Designing a nanobody against a DUF4258 domain-containing protein

The target is a DUF4258 domain-containing protein: MAAAYARGRKGILYATTLAKVTFTRVEIRASARKHGISDEAMLHAYRNALRYVELEYNGEVQLLVIGTDQTGRLIELVIPADQPPRIIHADELRQKFYSYLR

The starting nanobody, numbered sequentially along its chain: QVQLVESGGGLVQPGGRLRLSCAASGFTSDILLMQWYRQSPGTERELVAAILISDANTDYGDSVKGRFTISRDNAKTTVYLEMNSLKPEDTATYYCSAVIERTRYWGRGTQVTVSS

Predicted starting complex, target first:
């Protein structure tokens, strides 16, 4: 059970979204592949997320998912809040987001 | 300066158990994440286990799921790796890693050898 807080704590607001992330298929969009993160790495981080954070970008809510890939590298994923669930961005975790692991 | 010291490695028979420890010292900020990695000669280093220090949320490499358990002490300065049902394929140097602020630190490693 997980949810997104600004500091990466799981919370009630996103419990339903986390259940969907944990148990349902997710589409990987072409934009997610542009930084060279493999589909396998994205799916590992998605299925085994360490932290979820709700972000607002241009007035729209997106879910920042932080996990590791199968080699232990910290990975960030971005999933828009609307349906269907889809990964639109993946990259090595940027330094600005490390504070969310607190 | 940040130091990570692994201990608990050794020689064990297949099916045996070991407990590794990694003690962190010299840090001034909260440890965010601690991980165990392992590497055998001629292979790439692989993730064994990860723990988010604040809430003990964990992740494991596929080859060790169900056999290994990562945990942390109450002071959040030491992590452990309980290794059960050990196989010869688990033979490797095991390294501790910690993320503090935005920097990753590494220990020097401890050898685990599983051999009959």

All structures and outcomes here come from comparing computed predictions, and none is measured.

Is predicted binding impaired by tyrosine in place of the binder's Val99, in CDR3? Not at all; it is enhanced. Valine rests on target Tyr98, whereas tyrosine lies against target Leu74 and hydrogen-bonds to its backbone. Binder Arg104 also gains a bond to the backbone of target Gly72. A ring with a polar tip seems to suit this mix of greasy side chain and exposed backbone. This design becomes the template, the best so far, on which edits are made.

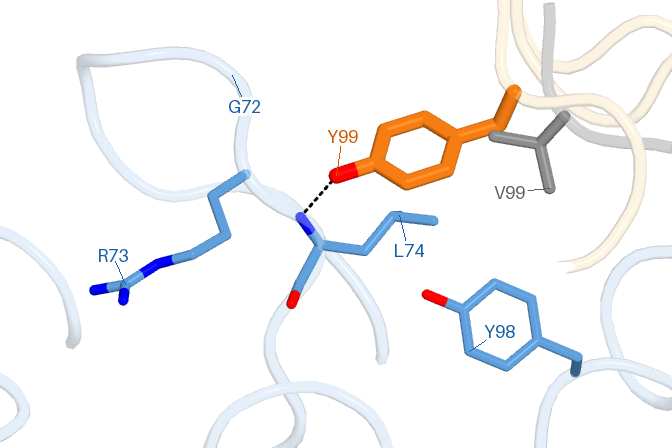
Tyrosine in place of Val99 near target Gly72, Leu74 and Tyr98, with the old side chain gray, the new one orange and target residues blue. Each close-up shows one of several predicted models, with close polar atoms joined by dashes; the text goes by what most predictions agree on, which may be fewer bonds.

Does arginine in place of Ser54, in CDR2, sacrifice predicted binding strength? Yes, and the template stays. Serine hydrogen-bonds to target Arg51 and the backbone of target Leu101. Arginine loses these bonds, keeping only contact with target Arg102, and its positive charge is probably unwelcome beside the target's arginines.

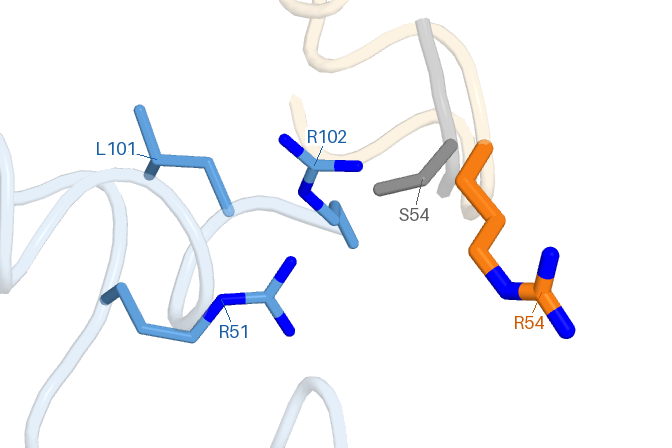
Arginine in place of Ser54, with target Arg51, Leu101 and Arg102.

How would you describe the combined impact of serine in place of Asp55, threonine in place of binder Arg102 and arginine in place of Thr103? Strongly negative, by prediction, so none is kept. The binder can no longer be placed reliably. In the template, Asp55 forms a salt bridge with target Arg51, and binder Arg102 leans on target Gln95 and Tyr98. Losing either could matter, but no single edit can be blamed.

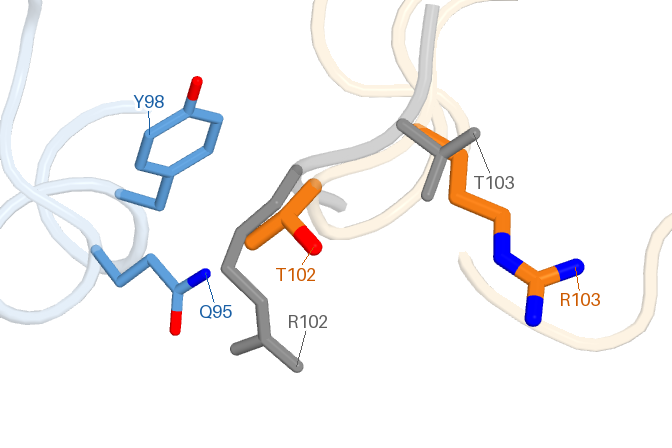
Threonine in place of binder Arg102 and arginine in place of Thr103, with target Gln95 and Tyr98.

Does phenylalanine in place of Tyr99 leave modelled binding better or worse than the template's? Far worse, so tyrosine stays. No convincing complex emerges. The edit removes only a hydroxyl, which suggests that tyrosine's hydrogen bond to the backbone of target Leu74 is an important anchor.

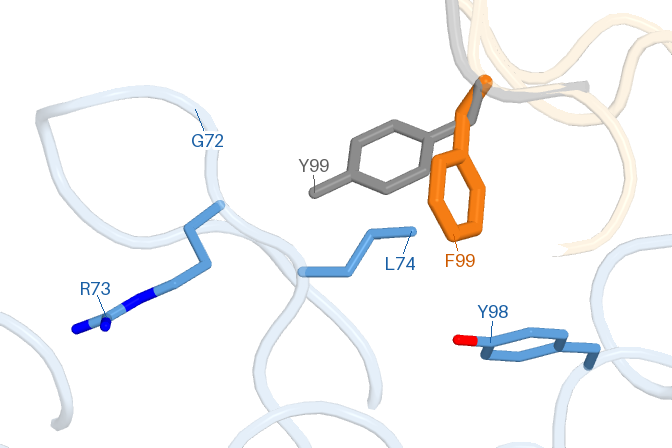
Phenylalanine in place of Tyr99, with target Gly72, Leu74 and Tyr98.

Is computed binding impaired by threonine in place of Asp59, in CDR2? No, it is enhanced, and the edit joins the template. Aspartate hydrogen-bonds to target His44; threonine bonds to target Asn48 instead and touches target Leu50. Its hydroxyl and methyl plausibly match this partly polar, partly oily patch. Binder Leu47 also gains a backbone-to-backbone bond with target Gln70.

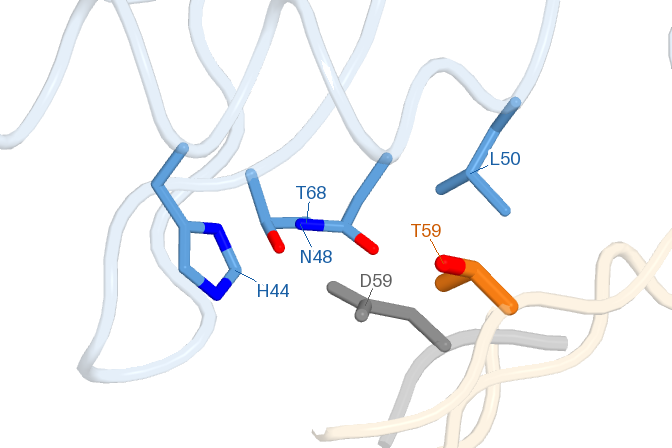
Threonine in place of Asp59, with target His44, Asn48 and Leu50.

Does isoleucine in place of Leu33, in CDR1, sacrifice predicted strength? Yes, a great deal, so the template stands. Isoleucine still meets target Leu50 and Leu74 and adds Leu101. However, binder Gln35 no longer nestles against target Gly72, and binder Leu47 loses its bond to target Gln70. Branching nearer the backbone may shift how the binder sits.

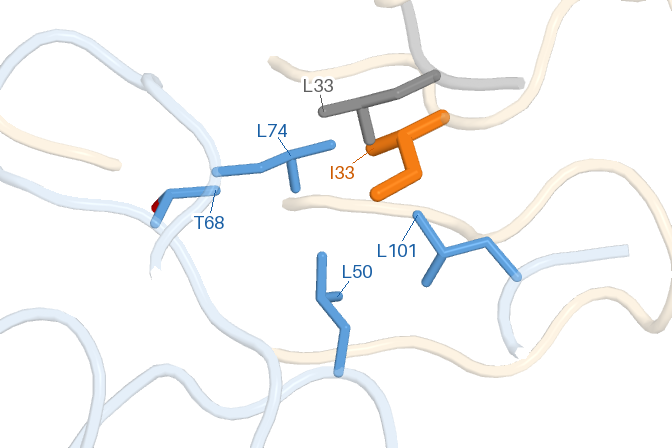
Isoleucine in place of Leu33, with target Leu50, Leu74 and Leu101.

How would you describe the impact of aspartate in place of Ser54 on predicted binding? Strongly negative, most likely, so serine remains. Although an acid might seem suited to nearby arginines, the hydrogen bonds to target Arg51 and Leu101 vanish, and binder Leu32 and Asn57 lose packing. With both charges faring poorly, serine's small, neutral hydroxyl appears to be what counts.

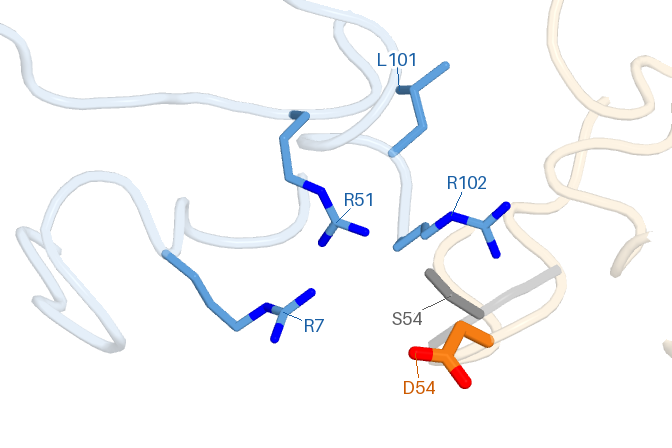
Aspartate in place of Ser54, with target Arg51, Leu101 and Arg102.

Is modelled binding better or worse with phenylalanine in place of Glu101, in CDR3? Worse, and the edit is dropped. Glutamate forms a salt bridge with target Arg102, while the ring merely grazes target Tyr98, apparently a poor exchange for a charge pair.

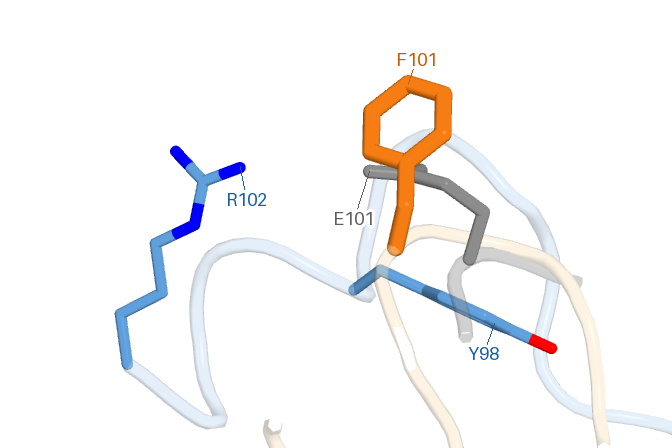
Phenylalanine in place of Glu101, with target Tyr98 and Arg102.

Is predicted binding impaired by glutamate in place of Asp30, in CDR1? No, it is preserved, and the template is unchanged. Aspartate has no steady partner here, while the longer glutamate reaches target Arg102 and forms a salt bridge. The contacts do not explain why this brings no gain.

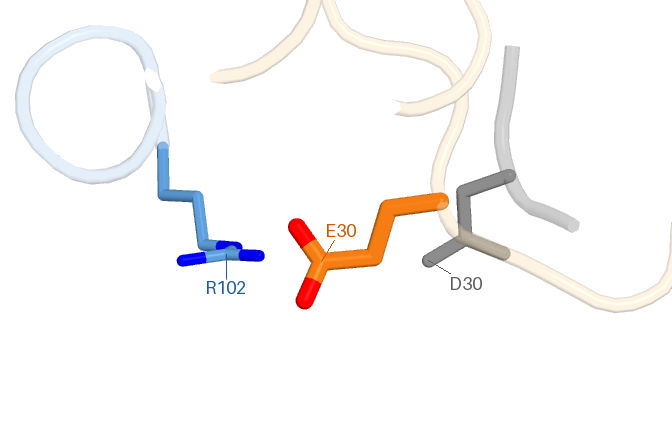
Glutamate in place of Asp30, with target Arg102.

Do histidine in place of Leu33, phenylalanine in place of Leu52 and methionine in place of Asn57 together sacrifice computed strength? Yes, heavily, and all are discarded. The binder's placement becomes uncertain. Between them, the leucines cover target Leu50, Leu74 and Leu101 in the template, and asparagine bonds to the backbone of target Leu50. The edits may disrupt this snug patch, though their effects cannot be separated.

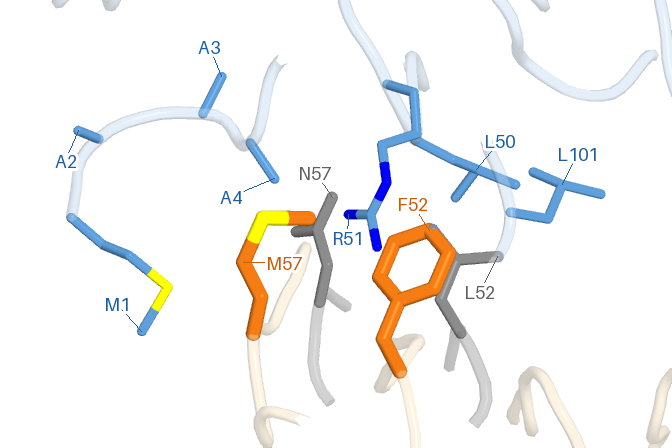
Methionine in place of Asn57 and phenylalanine in place of Leu52, with target Leu50, Arg51 and Leu101.

How would you describe the combined impact of isoleucine in place of Leu33, leucine in place of Gln35 and proline in place of binder Arg102? Strongly positive, by prediction, and all three enter the template. Isoleucine keeps target Leu74 and trades target Leu50 for Leu101. Leucine only brushes target Gly72, giving up glutamine's hydrogen bond, and proline retains contact with target Gln95 but not Tyr98. Binder Arg45 now meets target Thr71.

These contacts hardly explain so large a gain, though proline may stiffen CDR3. Since isoleucine alone does badly, its effect evidently depends on the accompanying edits, or is outweighed by them.

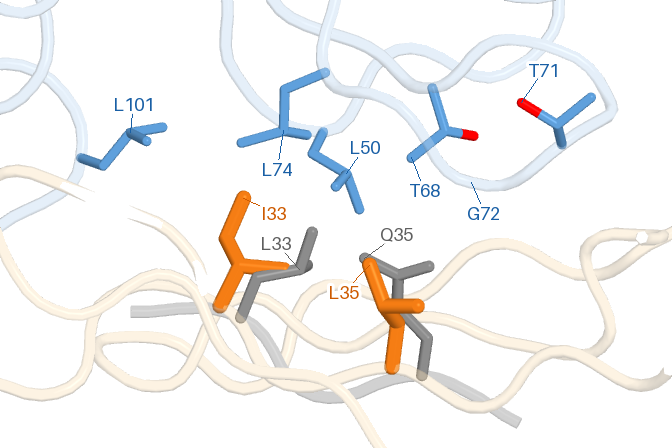
Isoleucine in place of Leu33 and leucine in place of Gln35, with target Leu50, Gly72, Leu74 and Leu101.

Does glycine in place of Ala56, in CDR2, leave modelled binding better or worse? Neither; it looks about equal, and alanine stays. Neither residue holds a lasting contact with the target, so the methyl group probably matters little.

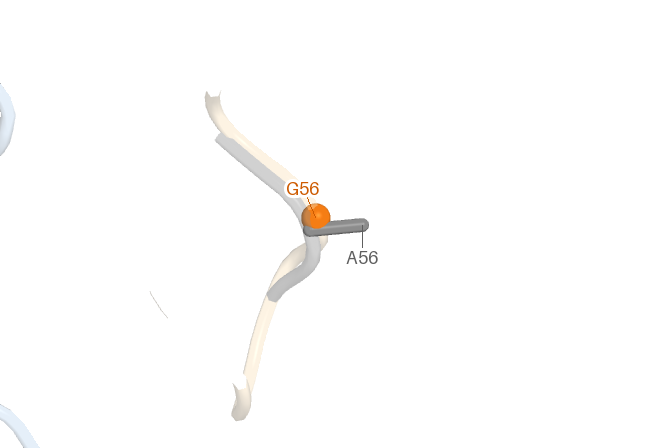
Glycine in place of Ala56, with no target residue near enough to draw.

Is predicted binding impaired by phenylalanine in place of Leu35, in CDR1? Yes, so leucine is retained. Where leucine skims target Gly72, the ring reaches target Leu74, and binder Tyr37 gains a backbone partner in target Gly72. But binder Leu32 and Ile33 lose target Leu101, suggesting that the bulk displaces useful packing.

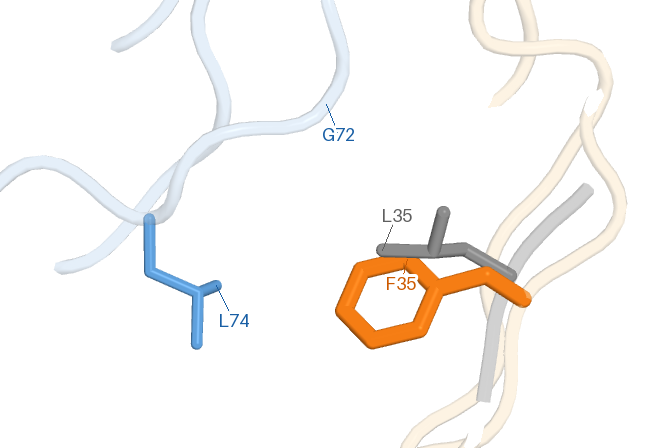
Phenylalanine in place of Leu35, with target Gly72 and Leu74.

Does valine in place of Thr58, in CDR2, sacrifice computed strength? No, it is preserved, and the template keeps threonine. These similarly shaped residues both just brush target Leu50, so the hydroxyl seems dispensable.

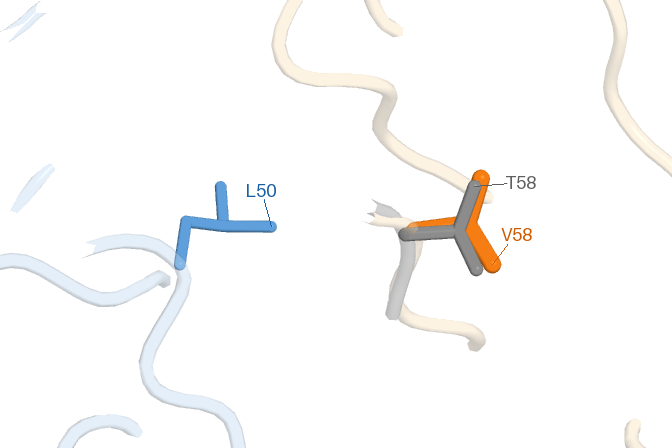
Valine in place of Thr58, with target Leu50.

How would you describe the impact of valine in place of Tyr99 on predicted binding? Negative, most likely, so tyrosine remains. Valine still touches target Tyr98 but loses both the packing and the backbone bond at target Leu74. Tyrosine's reach and hydroxyl appear to matter in this template too.

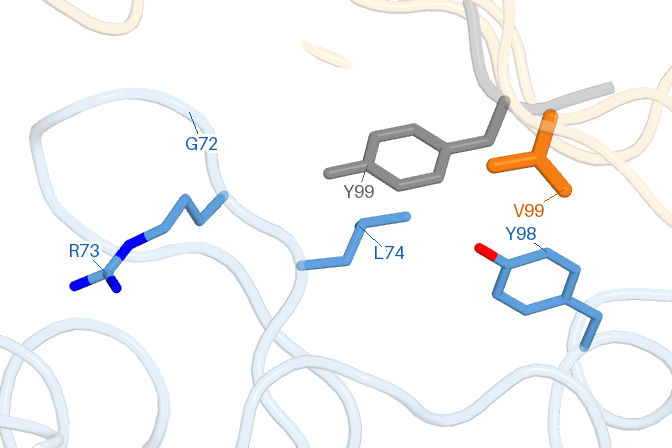
Valine in place of Tyr99, with target Gly72, Leu74 and Tyr98.

Is modelled binding better or worse with phenylalanine in place of Ile33? Far worse, and the edit is dropped. The ring adds target Tyr98 to isoleucine's partners, Leu74 and Leu101, but binder Leu32 loses target Tyr98 and Leu101. The larger residue probably crowds out its neighbour.

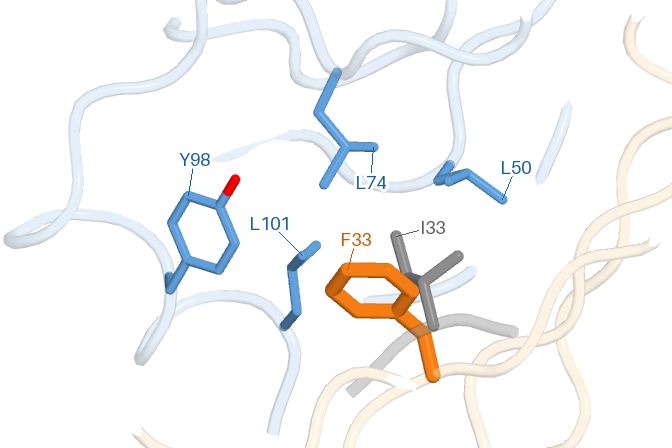
Phenylalanine in place of Ile33, with target Leu74, Tyr98 and Leu101.

Is predicted binding impaired by phenylalanine in place of Leu52, in CDR2? Yes, severely, so the template stands. Leucine fits against target Arg51 and Leu101, whereas phenylalanine yields no dependable bound arrangement. The space may be too tight for a rigid ring.

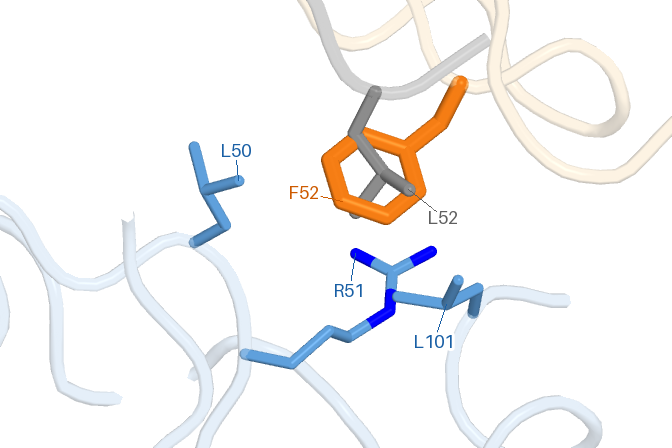
Phenylalanine in place of Leu52, with target Leu50, Arg51 and Leu101.

Does aspartate in place of Thr59 sacrifice computed strength? Yes, by a wide margin, so threonine stays. Aspartate hydrogen-bonds to target His44 and Thr68 but gives up the bond to target Asn48 and the contact with target Leu50. The new bonds may not repay the cost of partly burying a charge.

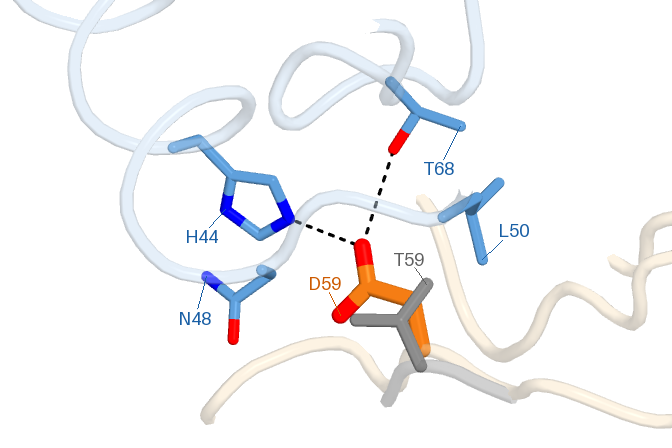
Aspartate in place of Thr59, with target His44, Asn48, Leu50 and Thr68.

The best design carries Ile33, Leu35, Thr59, Tyr99 and Pro102. It is predicted to bind far better than the start, with a confidently modelled interface.

Its sequence is: QVQLVESGGGLVQPGGRLRLSCAASGFTSDILIMLWYRQSPGTERELVAAILISDANTTYGDSVKGRFTISRDNAKTTVYLEMNSLKPEDTATYYCSAYIEPTRYWGRGTQVTVSS

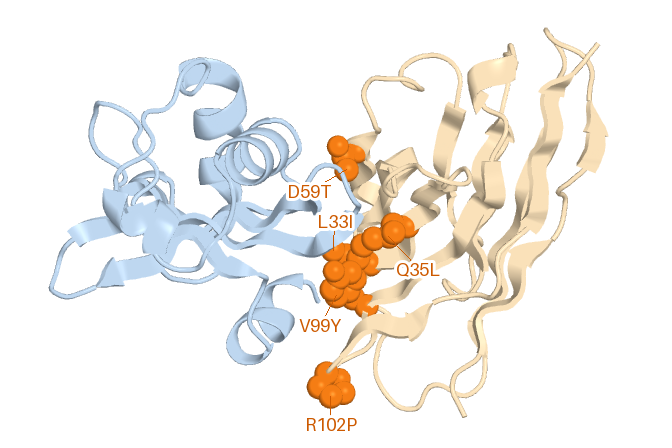
The final complex, with the target pale blue, the binder pale orange and side chains that differ from the start as orange spheres.

The predictions favor a binder that covers target Leu74, Tyr98 and Leu101 with medium-sized aliphatic side chains at positions 32, 33 and 52. Around these, they favor neutral hydroxyls: Tyr99 for the backbone of target Leu74, Ser54 for target Arg51 and Thr59 for target Asn48. Acidic Glu101 pairs with target Arg102, and Asp55 with target Arg51, although Asp55 is never edited alone. Ile33, Leu35 and Pro102 are favored as a set.

They disfavor phenylalanine at binder positions 33, 35, 52, 99 and 101, either charge at 54, and aspartate at 59, while conservative edits at 30, 56 and 58 change little. Against this target, a close fit that preserves neighbouring contacts is predicted to serve better than added bulk.